# Shaping a minibinder against an archaeal ribonuclease

The target is a ribonuclease, an RNA-cleaving enzyme, from a Candidatus Woesearchaeota archaeon; the sequence may represent one domain. The site is a strand and its neighboring helices and loops, a surface mixing aromatic and charged side chains. The binder has 70 residues.

Target sequence: MVLRIGSDESLKGDTFGGMVVAAVKADDATRALLEDMGVKDSKKLTDHRISLMADRIKEVSQVFFVNFFPEEFNKEVALYSLTGVLNKLHTKCTNTLKSASEEVIVDQYPGCKVDGANCLTKAEDQFVEVAAASIVARAEALKQMQELSIRAGFKLPLGSTHVLDALVRLRDKKLDFTKFTKTSFRNVQAVMNTTKQENLNNGGGI

Starting design: MRLRIIRASELEPGAVYYISTDPRDGRDPYRVRVINDGSAPYIRFSTGDRPSREMVRFLPLDAEVAVVED

Structure prediction before any mutation:
Amino acid sequence: MVLRIGSDESLKGDTFGGMVVAAVKADDATRALLEDMGVKDSKKLTDHRISLMADRIKEVSQVFFVNFFPEEFNKEVALYSLTGVLNKLHTKCTNTLKSASEEVIVDQYPGCKVDGANCLTKAEDQFVEVAAASIVARAEALKQMQELSIRAGFKLPLGSTHVLDALVRLRDKKLDFTKFTKTSFRNVQAVMNTTKQENLNNGGGI
Amino acid sequence: MRLRIIRASELEPGAVYYISTDPRDGRDPYRVRVINDGSAPYIRFSTGDRPSREMVRFLPLDAEVAVVED
Repeated sequence: MVLRIGSDESLKGDTFGGMVVAAVKADDATRALLEDMGVKDSKKLTDHRISLMADRIKEVSQVFFVNFFPEEFNKEVALYSLTGVLNKLHTKCTNTLKSASEEVIVDQYPGCKVDGANCLTKAEDQFVEVAAASIVARAEALKQMQELSIRAGFKLPLGSTHVLDALVRLRDKKLDFTKFTKTSFRNVQAVMNTTKQENLNNGGGI
Repeated sequence: MRLRIIRASELEPGAVYYISTDPRDGRDPYRVRVINDGSAPYIRFSTGDRPSREMVRFLPLDAEVAVVED
């Protein structure tokens, strides 16, 4: 009998949103169910199908996630750096599920150091527990982005490449960047710094 | 401290428990609130959420849970 815990994160590189880290625990029977569910073949699934698969994973597996909205993410990164927050959350998620000497696999990220874990590249291709964690994290990330979009009054984009129009719109609506974006990101700071310069010029009159 | 082993399906929606992830040793019990809507095929716990973060655990209905009681 092999007990394994896998963990992965979502939104780490996205300009909008915070970050979600999830972990999934499986014994031999649960691992077989996850294989049959097709968790390793999920990359082309629609958002709706990802949500349905995440519910199926919760039905057969022990799952834990931490969901940081942008405000919490920004505070934590300011205190611990991005790598420090990743290590902290992966450790929290995997430790919460540990009960014995489970094998712990974390999908590799720069500076990955999780006590008692093996940080592996492309771990989601090798371990159904990591693939399942990726799906859960993605499902929760999509829910977060929908909530943030409702709060912003417009749809916030995923990713980091086609985000400028959304950042400018956030600025023009005078919304608090710390509640919607990763303010440590340079593309966010560039738009925020434009706002700061405009405020100094307008308010300063000096 | 008293340890009681039950199935997750026996947990009452809306109730608060102190639980351990290992039914055999009661290690590091923590406070949870069961937040299931009653129709889901799994149990959902909250571990003290706040607006800027969620910490949520899920168990299959047939999973064993160690409930810690005083």

Nothing here is measured in a lab: structures and outcomes alike are computed by a predictive model. Each mutant is made from, and compared with, the working design, meaning the best so far.

## The paired strand and its flanking loops

The first mutant changes binder valine 56 to threonine and phenylalanine 58 to asparagine. Val56 pairs its backbone with target Phe65 and rests against it; Phe58 pairs with target Val63 and touches Lys58, Val63 and Phe65. Predicted binding is much weaker, with no reliable placement on the target. Two polar replacements may strip away needed hydrophobic cover. The starting design remains the working design.

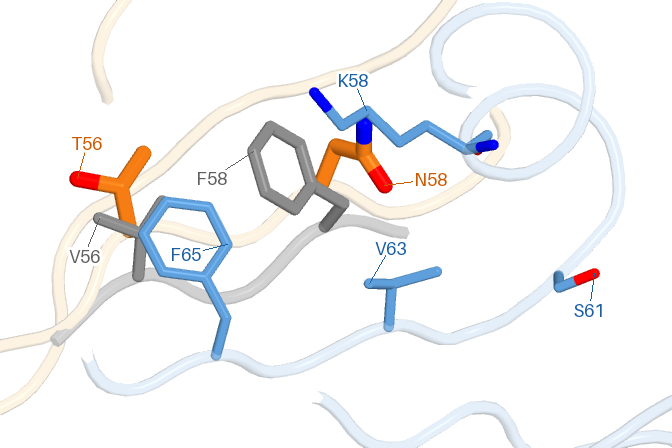
Phenylalanine 58 to asparagine and valine 56 to threonine, overlaid on the earlier pose near target Lys58, Val63 and Phe65, with old side chains gray, new ones orange and target residues blue. Dashes in these pictures mark polar contacts in a single prediction; only those that persist from model to model count as bonds in the text.

Next, binder tyrosine 42 goes to phenylalanine and arginine 53 to lysine. Tyr42 hydrogen-bonds to target Asp55 and lies against Lys58 and Glu59, while Arg53 leans on target Phe68 and Glu72. By the model, this mutant is far less likely to bind. Its position is uncertain, so losing the tyrosine hydroxyl or arginine's flat guanidinium group is only a possible explanation.

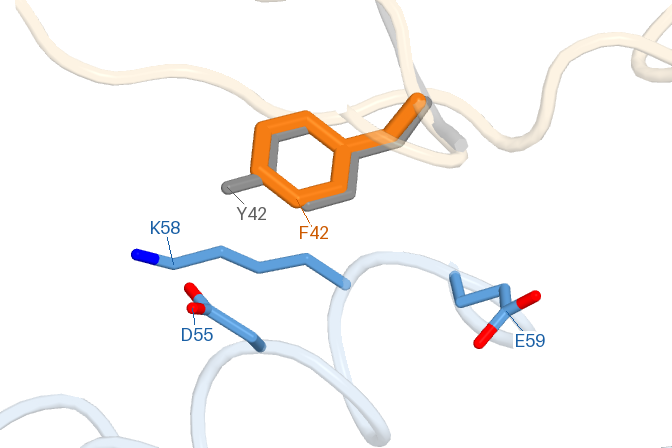
Tyrosine 42 to phenylalanine, overlaid on the earlier pose beside target Asp55, Lys58 and Glu59.

Binder arginine 53 to asparagine is paired with proline 60 to tyrosine. Arg53 covers target Phe68 and Glu72, and Pro60 nestles against target Glu59 through Gln62. The pair is far inferior by the score and yields no dependable complex. Asparagine may be too short, or tyrosine too bulky for the proline's niche.

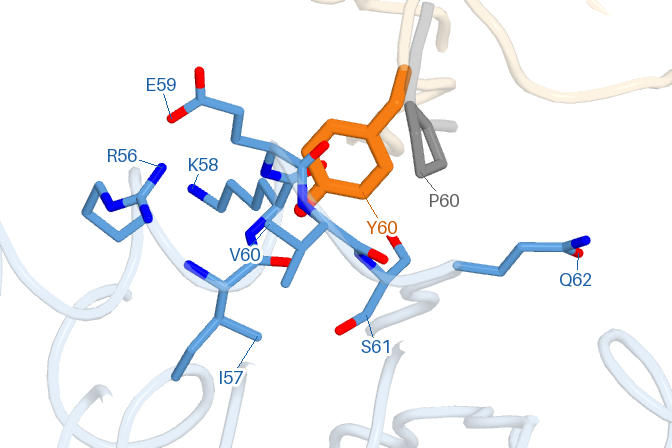
Proline 60 to tyrosine, overlaid on the earlier pose near target Glu59, Val60, Ser61 and Gln62.

Another mutant takes binder tyrosine 42 to tryptophan and glutamate 54 to aspartate. Tyr42 sits on the target's Asp55 helix; Glu54 hydrogen-bonds to target Asn67, including backbone to backbone, and lies near the like-charged Glu140. It is predicted to bind much worse, without a settled arrangement. The larger ring may fit poorly, and aspartate shortens the reach while keeping the charge.

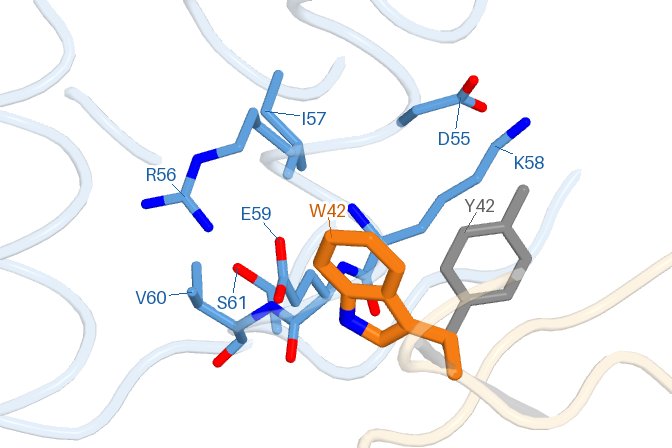
Tyrosine 42 to tryptophan, overlaid on the earlier pose beside target Asp55, Lys58 and Glu59.

Binder arginine 24 to leucine comes with tyrosine 42 to histidine. Arg24 only grazes target Ala100, whereas Tyr42 engages Asp55, Lys58 and Glu59. Again the computed binding is far weaker and the placement unreliable. Three different rings at position 42 now accompany large losses, suggesting a preference for tyrosine, although none is tested alone.

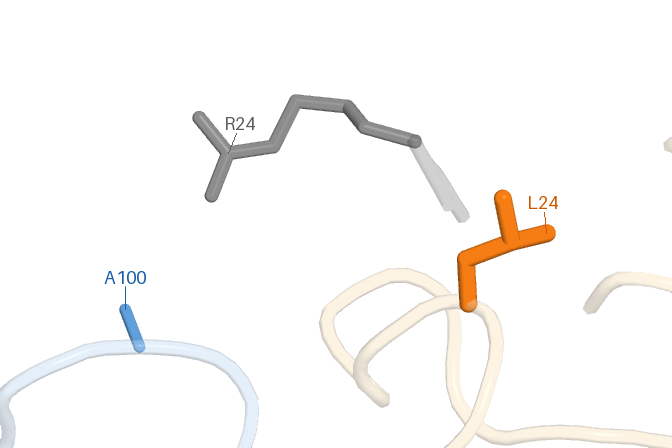
Arginine 24 to leucine, overlaid on the earlier pose near target Ala100.

## Along the target's aromatic ridge

Three binder replacements come together: arginine 53 to tryptophan, methionine 55 to glutamate and phenylalanine 58 to asparagine. The old residues touch, respectively, target Phe68 and Glu72; Phe64 and Val66; and Lys58, Val63 and Phe65. The mutant is far inferior by the score. Trp53 and Glu55 keep those contacts, and Glu55 adds a salt bridge to target Lys92. Asn58 hydrogen-bonds to the target backbone but gives up the phenylalanine's packing, a plausible cause of the loss. Binder Arg50 also loses its salt bridge to target Glu72.

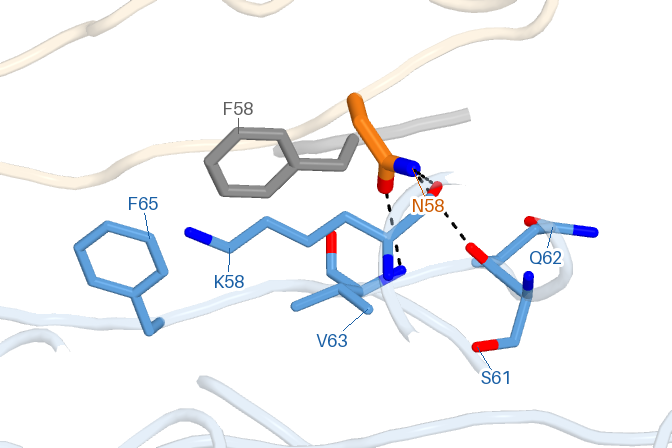
Phenylalanine 58 to asparagine beside target Lys58, Ser61, Val63 and Phe65.

Binder proline 41, which touches target Glu59, goes to asparagine, and leucine 59, which touches target Gln62, to phenylalanine. The model finds binding much less likely and cannot place the mutant with confidence. A looser loop or a crowded strand could be responsible.

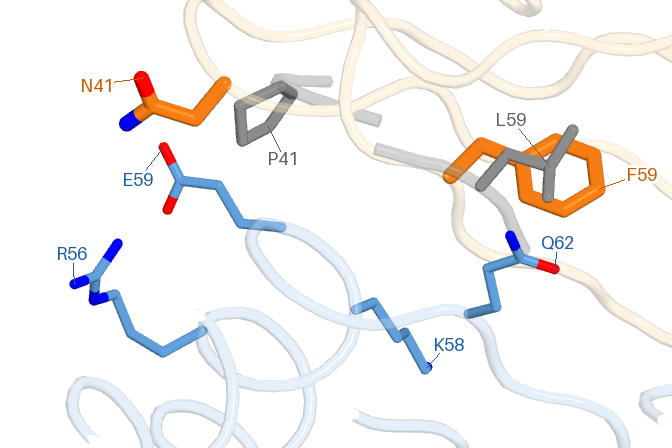
Leucine 59 to phenylalanine and proline 41 to asparagine, overlaid on the earlier pose near target Glu59 and Gln62.

The next replacements are binder arginine 24 to glutamine, serine 52 to glutamate and arginine 53 to glutamate. Arg24 brushes target Ala100, Ser52 hydrogen-bonds to target Glu72 and the Phe69 backbone, and Arg53 rests on Phe68 and Glu72. Binding is predicted to be far worse, and no trustworthy pose emerges. Two new negative charges beside target Glu72 probably repel it.

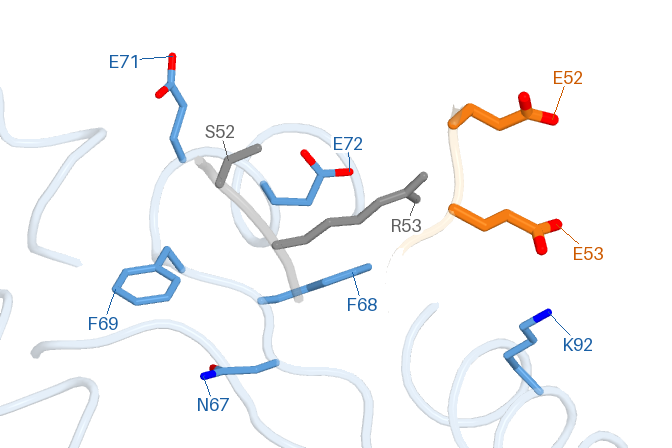
Serine 52 and arginine 53 to glutamate, overlaid on the earlier pose near target Phe68, Phe69 and Glu72.

Binder valine 56 to threonine returns, now with arginine 57 to methionine. Val56 pairs with target Phe65; Arg57 lies on target Phe64 and hydrogen-bonds to Gln62 and the Thr96 backbone. This mutant is predicted to bind more tightly and becomes the working design. Thr56 preserves the valine's contacts, Met57 keeps only Phe64, and binder Glu54 gains contact with target Phe65. An uncharged, flexible chain may suit the Phe64 ring better. Threonine's acceptability here also points to Asn58 as the first mutant's problem.

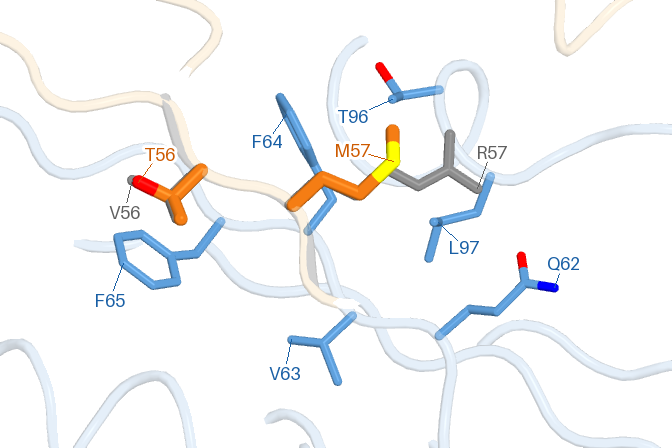
Arginine 57 to methionine and valine 56 to threonine beside target Gln62, Phe64, Phe65 and Thr96.

## The loops facing the target helices

Binder arginine 50 goes to tyrosine, arginine 53 to lysine and glutamate 54 to tyrosine. In the working design, both arginines form salt bridges with target Glu72, Arg53 also covers Phe68, and Glu54 meets Phe65 and Asn67. The result is inferior by the score. Tyr50 finds no steady partner, Lys53 keeps the bridge but leaves Phe68, and Tyr54 trades Phe65 for Glu72. The lost contacts seem to outweigh the gains, which include a bond from binder Tyr30 to the target Thr96 backbone.

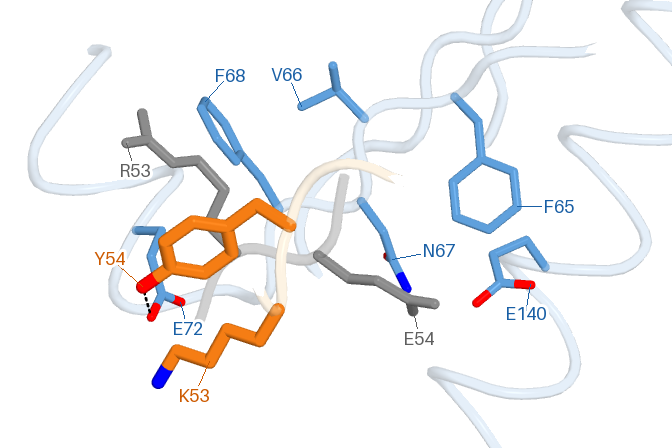
Glutamate 54 to tyrosine and arginine 53 to lysine near target Phe65, Asn67, Phe68 and Glu72.

Binder proline 41 to alanine accompanies glutamate 54 to aspartate. Pro41 touches target Glu59, and Glu54 lies on target Phe65 while pairing with Asn67. Predicted binding is much weaker. Ala41 still reaches Glu59 and Asp54 keeps its backbone bond, but Asp54 leaves Phe65 and binder Pro60 slips off target Glu59. These small shifts hardly explain so large a drop.

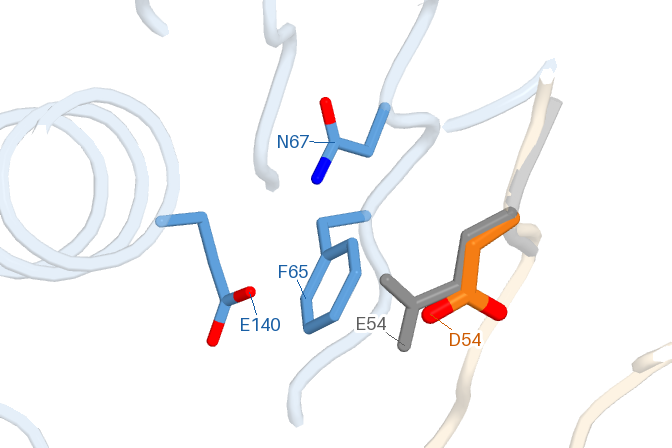
Glutamate 54 to aspartate near target Phe65, Asn67 and Glu140.

Binder threonine 21 goes to leucine and methionine 55 to glutamate. Thr21 skims target Thr96, Lys98 and Ser99; Met55 rests on target Phe64 and Val66. By the model this mutant is more likely to bind, and it takes over as the working design. Leu21 settles against target Leu97, while Glu55 retains the methionine's contacts and forms a salt bridge with target Lys92. Binder Arg27 also gains hydrogen bonds to the backbone of target Asn95 and Lys98. Both the hydrophobic pairing and the charge pairing plausibly contribute.

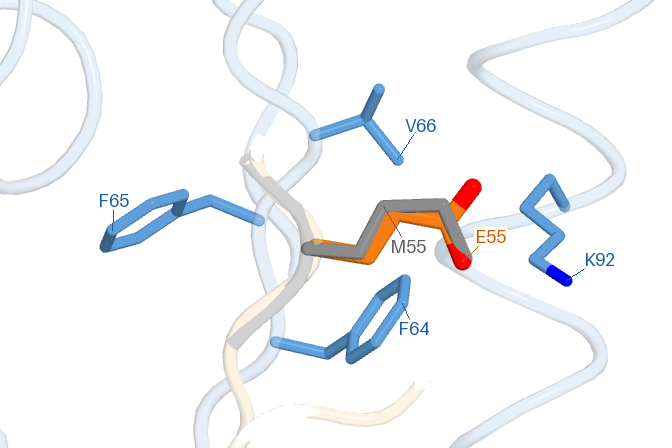
Methionine 55 to glutamate beside target Phe64, Val66 and Lys92.

The following mutant combines binder tyrosine 30 to leucine, arginine 53 to tryptophan and glutamate 54 to glycine. Tyr30 grazes target Thr96, Arg53 meets Phe68 and Glu72, and Glu54 contacts Phe65 and Asn67 near Glu140. It is predicted to bind better and is carried forward. Trp53 spreads over target Val66, Phe68, Glu72, Lys88 and Leu89, hydrogen-bonding to Glu72 and pairing its backbone with Asn67. Leu30 and Gly54 make only glancing contact, and binder Arg50 and Ser52 lose their respective salt bridge and backbone bond. The broad indole probably compensates, perhaps helped by glycine's flexibility and the removal of a charge near target Glu140.

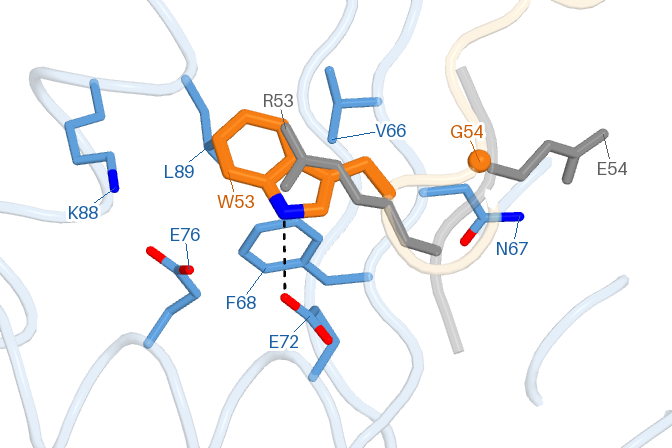
Arginine 53 to tryptophan and glutamate 54 to glycine among target Val66, Asn67, Phe68, Glu72, Lys88 and Leu89.

## The strand's end and the rim

Binder methionine 57 goes back to arginine, with proline 60 to isoleucine. Met57 lies on target Phe64, and Pro60 on Glu59, Val60 and Ser61. The mutant is far inferior by the score and has no well-defined pose. Since the starting design docks with Arg57, losing the compact, rigid proline is the likelier cause.

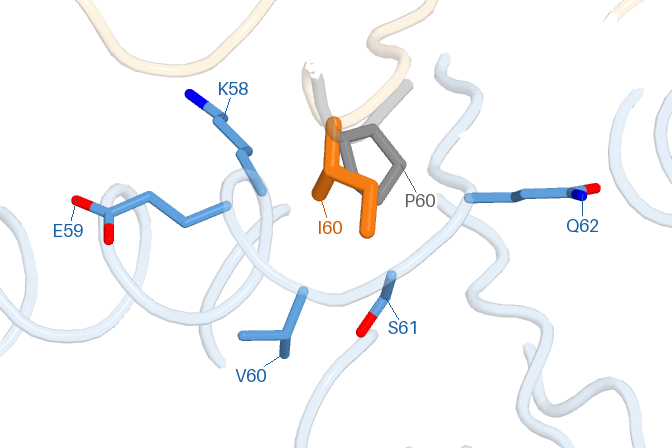
Proline 60 to isoleucine, overlaid on the earlier pose near target Glu59, Val60 and Ser61.

Binder leucine 21, against target Leu97, goes to valine, and aspartate 22, against target Ser99, to asparagine. This mutant is predicted to bind more weakly. Asn22 keeps Ser99 and adds a bond to the target Lys98 backbone, but Val21 leaves Leu97 and merely brushes Gln62. Valine is probably too short.

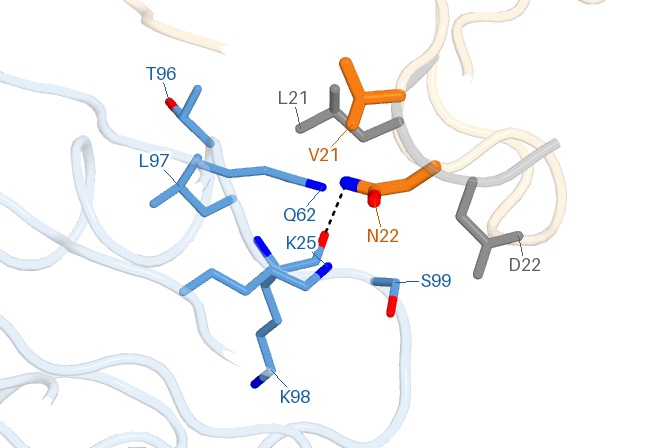
Aspartate 22 to asparagine and leucine 21 to valine near target Gln62, Leu97, Lys98 and Ser99.

## The whole interface

The best design carries Leu21, Leu30, Trp53, Gly54, Glu55, Thr56 and Met57. It is far superior to the start by the score, with a confidently modelled interface.

Final design: MRLRIIRASELEPGAVYYISLDPRDGRDPLRVRVINDGSAPYIRFSTGDRPSWGETMFLPLDAEVAVVED

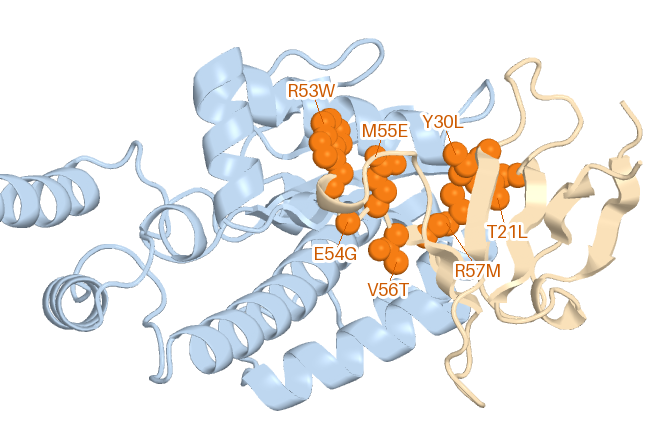
The final complex, with the target pale blue, the binder pale orange and side chains that differ from the start as orange spheres.

Because the replacements always come in groups, single-position preferences are inferences. The predictions favor a binder strand that pairs with target Val63 and Phe65, carrying phenylalanine at 58, a branched residue such as threonine at 56, and methionine at 57 against target Phe64. Around it, they favor tryptophan at 53 with glycine beside it, glutamate at 55 facing target Lys92, and leucine at 21 reaching target Leu97. Binder Pro41, Tyr42, Ser52, Leu59 and Pro60 are best retained.

The predictions argue against a small polar residue at 58, acidic side chains at 52 and 53 facing target Glu72, aspartate at 54, and larger residues at 60. Overall, they favor keeping hydrophobic surfaces covered, with hydrogen bonds and salt bridges added to that packing.